# Substitutions in a nanobody directed at a Sporomusa cupin

The starting design was a 126-residue nanobody modelled against a cupin domain-containing protein from Sporomusa. All structures and binding effects described here were inferred by computation, and none was observed experimentally.

Target sequence: MIIKTQDMNVEQRTGEREGTLTTLLENSQMHNKSSLFAKITLKPGRKTPYHKHEGDCEVYYIVSGHAQVNDNGSLKDVKAGDIIFTDNGESHSLENIGDTDLEFIALILKL

Starting nanobody: QVQLQESGGGLVQAGGSLRLSCAASGGTISTYAMAWFRQAPGKAREFAAGISSSGGYTDYEDSVKGRFTISRDNAKNTMYLQMNSLKPEDTAVYYCAADLMTGETLFHSWIWWEYWGKGTQVTVSS

This is the structural model for those sequences.
């Protein structure tokens, strides 16, 4: 099966998460092994909130832009091509510190 | 801005049932996906059940499948959680959440849900 770009569900987000969320696969298509597989954009200065993963882990793959990750309390800069992996029991947030849209792929794997 | 208020929590014995309600005001729920999250003492807030804006797709955390049923009544601007065969591990504060997400994806991470109620306590005694 091929999912064409024009057939993907795109959601506009507001507030601190202002940007877009494009669903790459639905939960049912992933056989409930993942709760999120999406391409996300964040406008300059916008961020995801700091949060802990329990019973899952999360991958961010940075497609474009410049971001700062809060990695278990440690602030680290990331750029296009970088991977951020947050394992079970760990915490993170991601902030667009650039002046263009931050684009990344998010994947949550259930344990 | 939509405002959410939960009701129907309380103390129940193991094996018992409760029905939670989430009433919305300041906006209609018809365009929102809705969910119940729960937070046990010392744990992170976790997804329990969700329902798409259309009502055509529902999703459940594995530990509640077959015991919990989420539903919505857009005419009453209310979402419900029927909880049957309750166990002590279901003891938690239950939160109602709403978000403009569409399709069959119901995000399990609380960070993607915009509107929240204040929570209702459910306590299941052994």
């Amino acid at each position: 099966m091929i999912i064409k770009t024009q057939d993907m569900n795109v959601e506009q987000r507001t507030g601190e998460r202002e940007g877009t969320l494009t669903t790459l696969l639905e939960n049912s298509q992933m056989h409930n092994k993942s709760s999120l597989f999406a391409k996300i954009t964040l406008k300059p200065g916008r961020k995801t909130p700091y949060h802990k993963h329990e019973g899952d882990c999360e991958v961010y793959y940075i497609v474009s832009g410049h971001a700062q990750v809060n990695d278990n309390g440690s602030l680290k800069d990331v750029k296009a091509g970088d991977i951020i992996f947050t394992d079970n029991g760990e915490s993170h947030s991601l902030e667009n510190i650039g002046d263009t849209d931050l684009e990344f792929i998010a994947l949550i794997l259930k344990l | 801005q939509v405002q959410l208020q939960e009701s129907g929590g309380g103390l129940v014995q193991a094996g018992g049932s409760l029905r939670l309600s989430c009433a919305a005001s300041g906006g209609t729920i018809s365009t929102y996906a809705m969910a119940w999250f729960r937070q046990a003492p010392g744990k992170a807030r976790e997804f329990a059940a969700g329902i798409s804006s259309s009502g055509g797709y529902t999703d459940y955390e594995d530990s509640v499948k077959g015991r919990f049923t989420i539903s919505r009544d857009n005419a009453k601007n209310t979402m419900y959680l029927q909880m049957n065969s309750l166990k002590p591990e279901d003891t938690a504060v239950y939160y109602c959440a709403a978000d403009l997400m569409t399709g069959e994806t119901l995000f399990h991470s609380w960070i993607w849900w915009e509107y929240w109620g204040k929570g209702t306590q459910v306590t299941v005694s052994s």

Both chains are numbered sequentially, without an antibody numbering scheme. The nanobody sat on the target mainly through CDR3, its third binding loop. Binder residues T102 and E104 to L106 hydrogen-bonded to target N9, E11, E26 and N27, while binder D99 formed a salt bridge with target R13. Further along, F107 and W112 packed around target L21, and W110 and I111 lay against target P49 and H51. Each design was built on, and compared with, the best so far, termed the baseline.

## 1. T105A+I111V+E114K

In CDR3, T105 hydrogen-bonded to target E26 and E114 to target T14, while I111 packed against target P49 and H51. Predicted affinity decreased following the three substitutions. No reliable pose emerged. Removing a hydroxyl, trimming a hydrophobic side chain or reversing a charge could each have contributed.

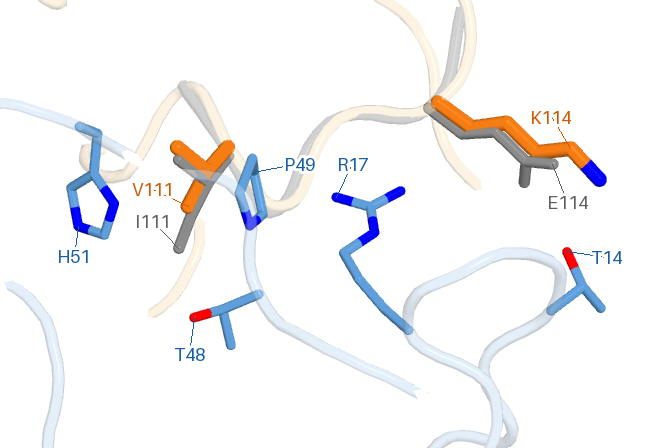
I111V and E114K overlaid on the baseline pose near target T14, P49 and H51, with old side chains gray, new ones orange and target residues blue. These views use one predicted model apiece and draw its polar contacts as dashes; only those that persist from model to model count as bonds in the text.

## 2. M101V+F107R+W110Y

Binder M101 grazed target E11, F107 rested on target L21 and L36, and W110 on target P49 and H51. Bearing these substitutions, the binder was predicted to bind less strongly, and its placement was uncertain. A charged arginine may suit the two leucines poorly, although its effect was not isolated.

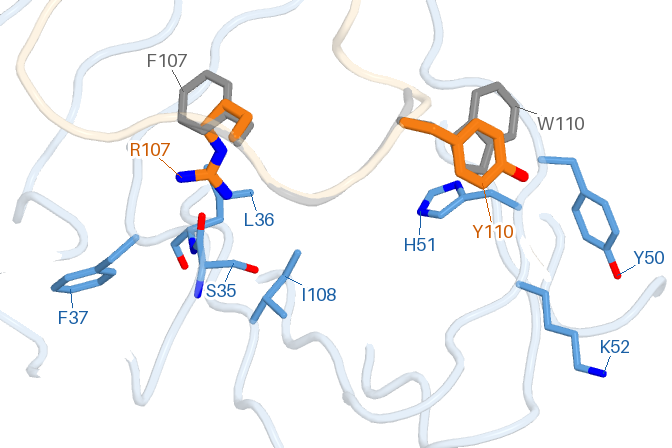
F107R and W110Y overlaid on the baseline pose near target L36 and H51.

## 3. L100F

L100, in CDR3, made only marginal contact with target E11. The computed binding call for L100F was a loss. The model could not place this design with confidence, and so slight an original contact does not explain why.

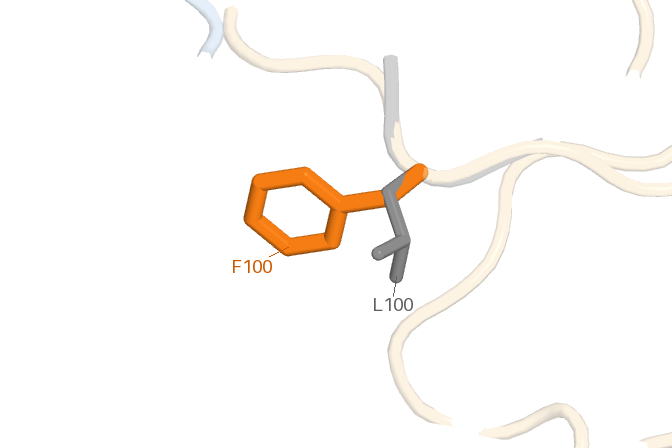
L100F overlaid on the baseline pose, with no target residue close enough to draw.

## 4. L100V+G103L+T105S

Binder L100 brushed target E11, G103 brushed target N9 and E26, and T105 hydrogen-bonded to E26. Modelled affinity fell with the three substitutions, and no dependable pose was found. Serine retains a hydroxyl and leucine may have restricted the loop where glycine had been, but the effects cannot be separated.

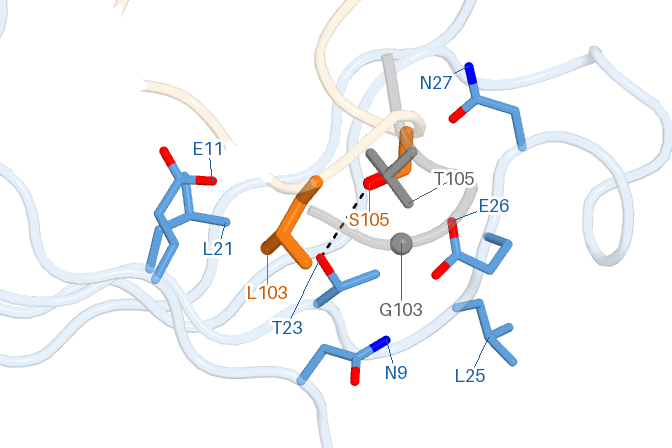
T105S and G103L near target N9, E11 and E26.

## 5. Y57N

Y57, in CDR2, lay at the edge of the interface, just reaching target N27 and S28. With asparagine there, the binder was expected to bind more weakly. Its position on the target was unresolved, and the contacts offer no clear cause.

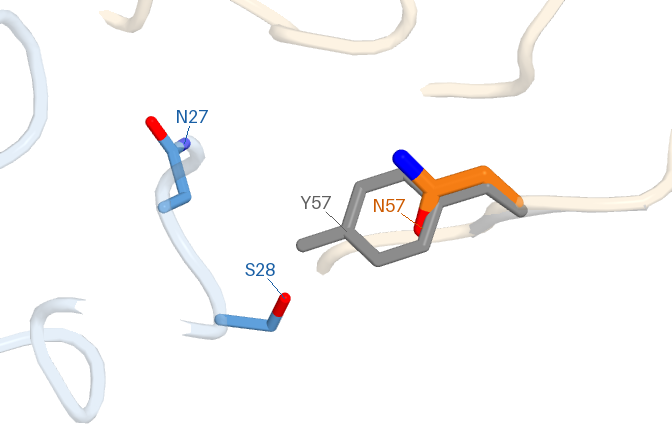
Y57N overlaid on the baseline pose beside target N27 and S28.

## 6. W113F

W113, in CDR3, only skimmed target R17. The predicted binding call for W113F was a loss, with no trustworthy pose. The larger ring may have supported the loop itself, though the contacts do not establish this.

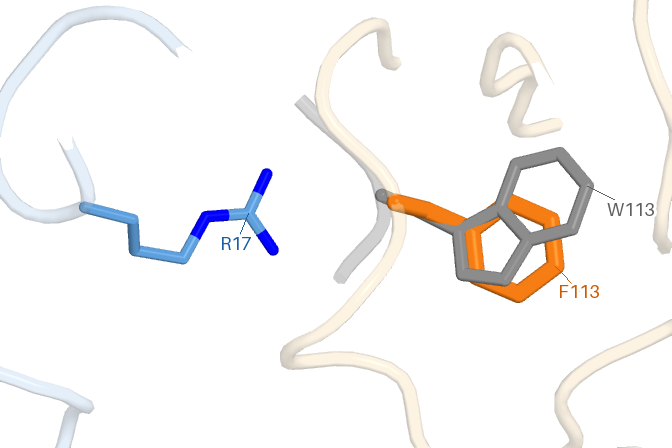
W113F beside target R17.

## 7. F107L

Binder F107 packed against target L21 and L36. Predicted affinity increased greatly following F107L, and this design became the baseline.

The leucine retained the L21 contact, and the pose shifted. Binder T105 now packed on target N9, H108 hydrogen-bonded to target N27, and D99 no longer lay close to the like charge of target E11. Framework A44 exchanged its earlier contacts with target E54 for a bond between backbones. The gain may reflect this reseating more than the leucine's own packing.

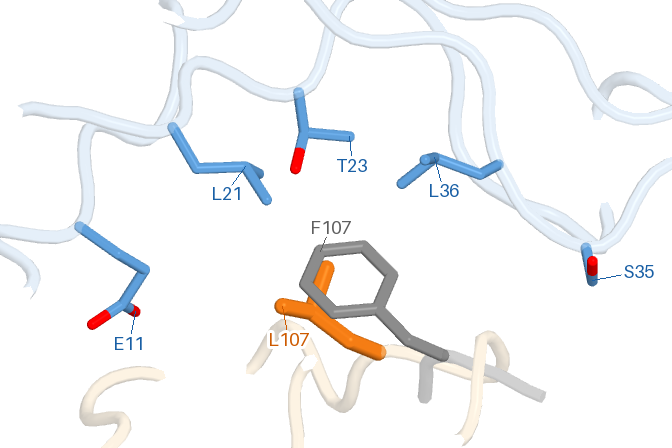
F107L among target E11, L21, T23 and L36.

## 8. D99P

D99, near the start of CDR3, formed a salt bridge with target R13. Bearing D99P, the binder was predicted to bind far less strongly and could not be placed reliably. Proline removes the charge and constrains the backbone, and either could account for the loss.

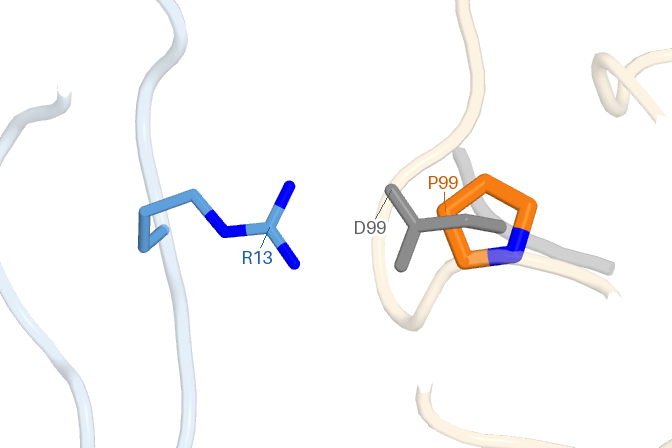
D99P overlaid on the baseline pose beside target R13.

## 9. I111W

Binder I111 packed on target H51 and hydrogen-bonded through its backbone to target R17. The modelled binding call for I111W was a loss.

Tryptophan kept both contacts and added packing on target R17, T48 and P49, but the pose moved. Framework A44 and D62 lost hydrogen bonds to target E54 and N32, and binder E46 approached the like charge of E54. The bulkier ring probably gained local contact at the expense of the overall fit.

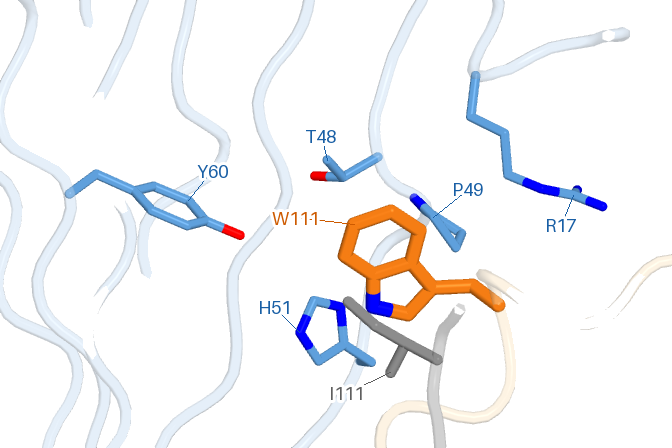
I111W near target R17, T48, P49 and H51.

## 10. E104R+L107Y+S109A

In the baseline CDR3, E104 had no stable partner, L107 packed on target L21 and S109 on target L36. Computed affinity rose sharply following the three substitutions, and all were carried forward.

R104 formed a salt bridge with target E26 and hydrogen bonds to target D7 and N9. Y107 packed on target E11, L21 and L36 and hydrogen-bonded to target N9 and T23, while A109 made only light contact. Arginine plausibly complemented an acidic patch, and tyrosine a hydrophobic surface with a polar rim, but this design alone could not apportion credit.

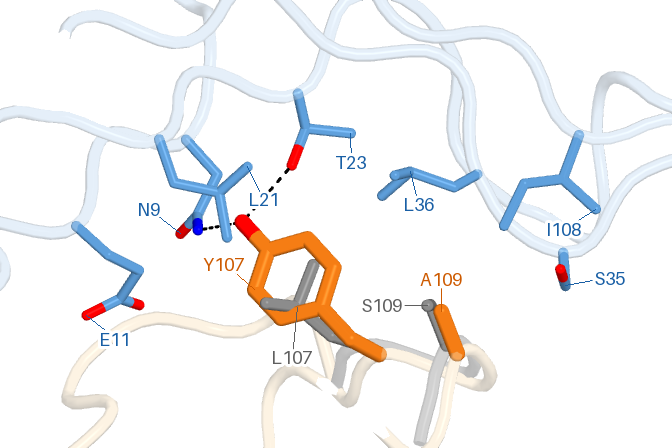
L107Y and S109A near target N9, L21, T23 and L36.

## 11. R104Q

Binder R104 engaged target D7, N9 and E26. Bearing R104Q, the binder was expected to bind much less strongly. Glutamine merely grazed N9, and binder M101 lost its packing on target E11. A neutral amide evidently could not replace the reach and positive charge of arginine.

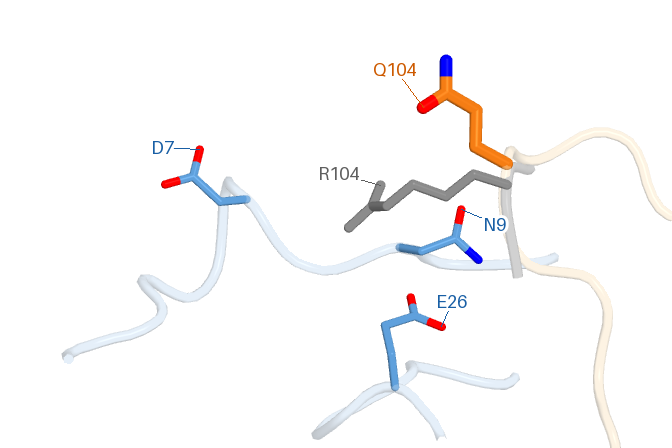
R104Q near target D7, N9 and E26.

## 12. Y107R+I111V+W112E

Binder Y107 and W112 both covered target L21, W112 also lay against target R13, R17 and I40, and I111 against target P49 and H51. The predicted binding call for the combination was a large loss, without a credible pose. Replacing two aromatic rings with charges probably disrupted the hydrophobic contact, though no single substitution can be blamed.

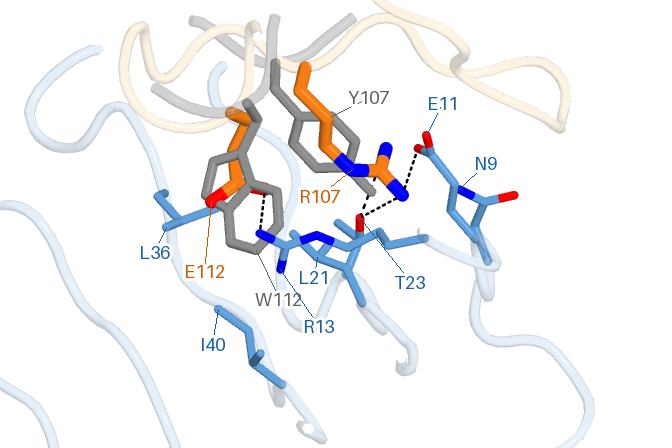
W112E and Y107R near target R13, L21, L36 and I40.

## 13. H108T

H108, in CDR3, packed on target N27 and S35. Modelled affinity dropped steeply following H108T. Threonine scarcely reached either residue, and three other binder-to-target bonds disappeared: T102 to E11, R104 to E26 and Y107 to N9. The histidine ring may therefore have held the neighbouring loop in position.

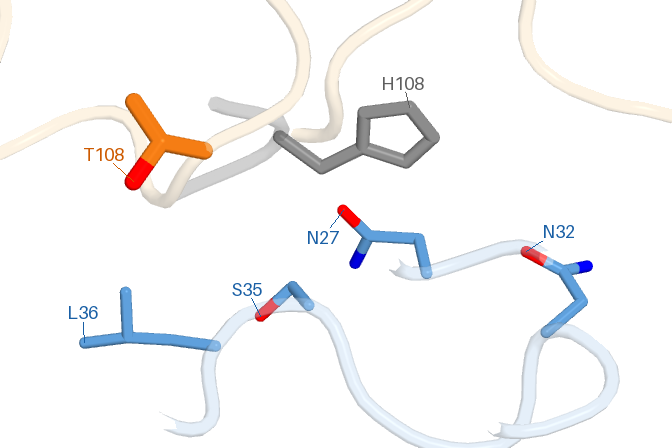
H108T near target N27 and S35.

## 14. D99N+T102D+H108Y

Binder D99 paired with target R13, T102 hydrogen-bonded to target E11, and H108 rested on target N27 and S35. With all three replaced, the binder was predicted to bind far more weakly, and no pose was well supported. Neutralizing D99, placing an acid beside E11 and enlarging the ring at 108 are all possible causes.

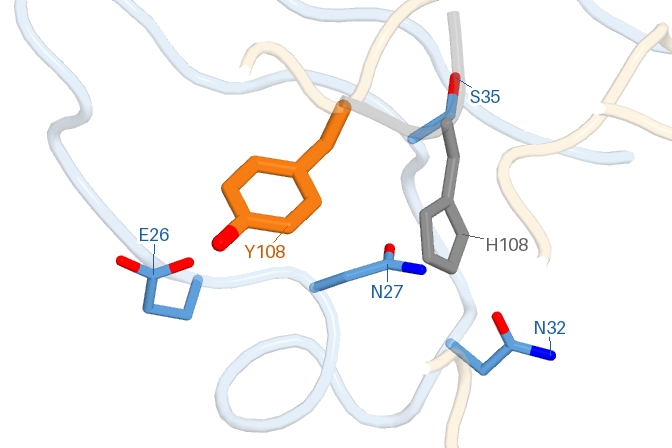
H108Y near target E26, N27, N32 and S35.

## 15. T102Y

Binder T102 hydrogen-bonded to target E11 through both backbone and side chain. The computed binding call for T102Y was a large loss, and the binding mode was undetermined. Tyrosine also carries a hydroxyl, but probably too far from the backbone to reproduce this short-range pairing.

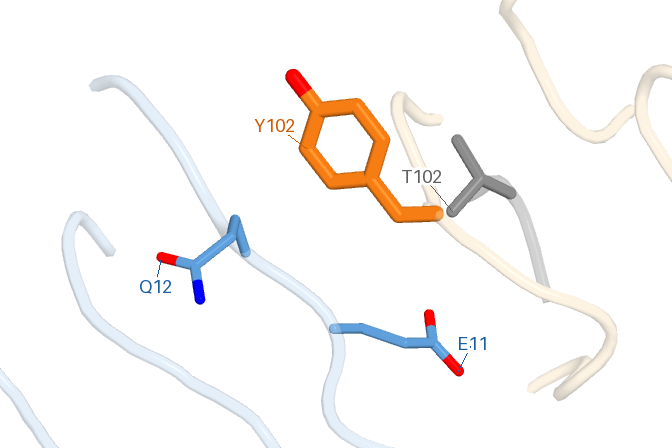
T102Y beside target E11 and Q12.

## 16. D99E+T105K+H108S

Binder D99 bridged to target R13, T105 nestled among target N9, T23 and E26, and H108 met target N27 and S35. Predicted affinity decreased markedly following these substitutions, leaving no convincing pose. Longer side chains at 99 and 105 may have fitted poorly despite suitable charges, although losing the histidine ring might have sufficed.

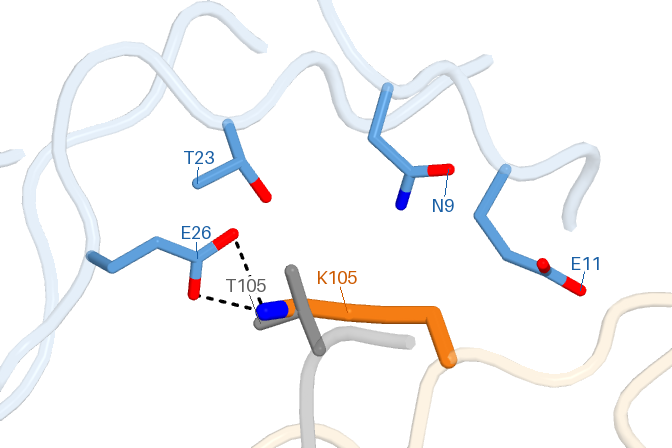
T105K near target N9, E11, T23 and E26.

## 17. G103E

The backbone of binder G103 hydrogen-bonded to target E11. Bearing G103E, the binder was modelled as binding much less strongly. Glutamate found no lasting partner, and adjacent R104 lost its bonds to target N9 and E26. A side chain here may distort the loop, and a negative one could also be repelled by E11.

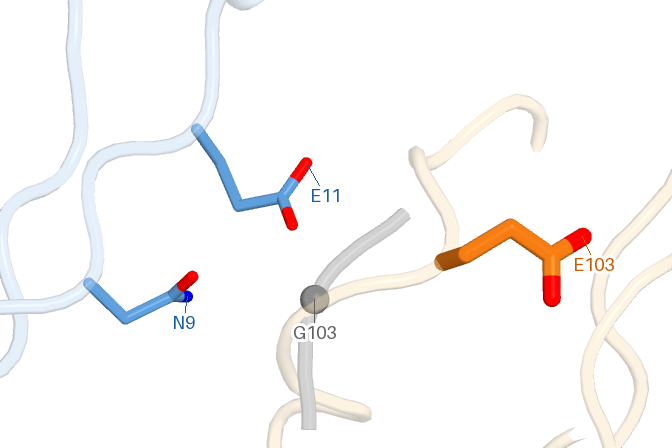
G103E near target N9 and E11.

## 18. Y107F

Binder Y107 packed on target E11, L21 and L36 and hydrogen-bonded to target N9 and T23. The predicted binding call for Y107F was a large loss, with no reliable placement. Because only the hydroxyl was removed, its hydrogen bonds were probably what made an aromatic ring favorable here.

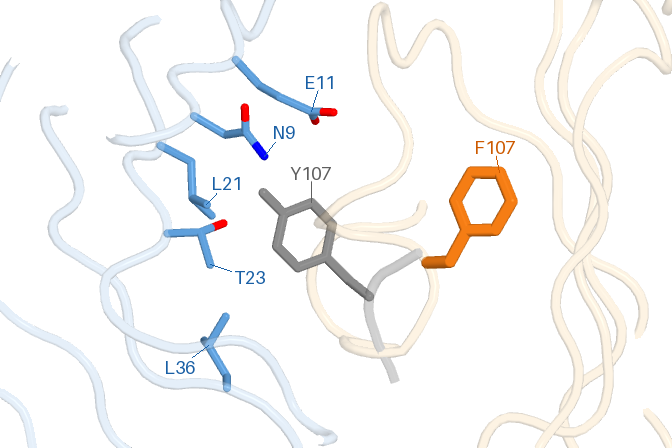
Y107F near target N9, L21, T23 and L36.

## The best design and what the target favors

Design 10 was the best overall, differing from the start by E104R+F107Y+S109A. Its interface was modelled with confidence, and its predicted binding was far stronger.

Final nanobody: QVQLQESGGGLVQAGGSLRLSCAASGGTISTYAMAWFRQAPGKAREFAAGISSSGGYTDYEDSVKGRFTISRDNAKNTMYLQMNSLKPEDTAVYYCAADLMTGRTLYHAWIWWEYWGKGTQVTVSS

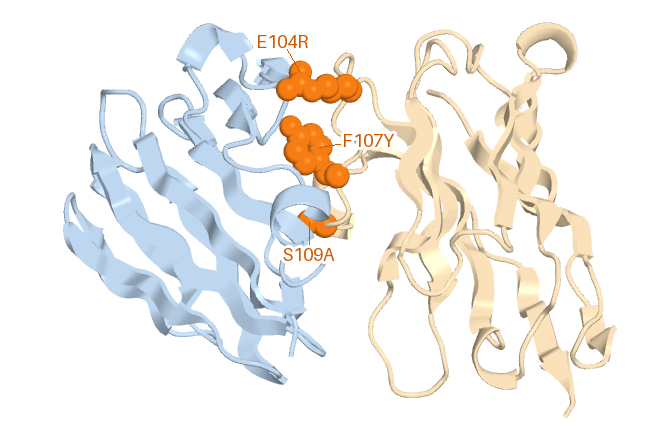
The final complex, with the target pale blue, the binder pale orange and side chains that differ from the start as orange spheres.

The predictions favor a CDR3 that matches the target's charges and covers its hydrophobic patch. Single substitutions supported aspartate at binder position 99, opposite target R13; a small hydroxyl side chain at 102, by target E11; glycine at 103; arginine at 104, facing target D7 and E26; and histidine at 108, on target N27 and S35. Position 107 did best with tyrosine, whose ring covered target L21 and L36 while its hydroxyl reached N9 and T23. Binder T105, W110 and W112 also carried contacts, but were varied only in combinations, and the contribution of A109 remained unknown.

The predictions disfavor extra bulk at 102 and 111, an acid at 103, loss of charge at 99 or 104, and phenylalanine at 107. Lightly contacting positions were not free to vary either, since single substitutions at 57, 100 and 113 each weakened predicted binding.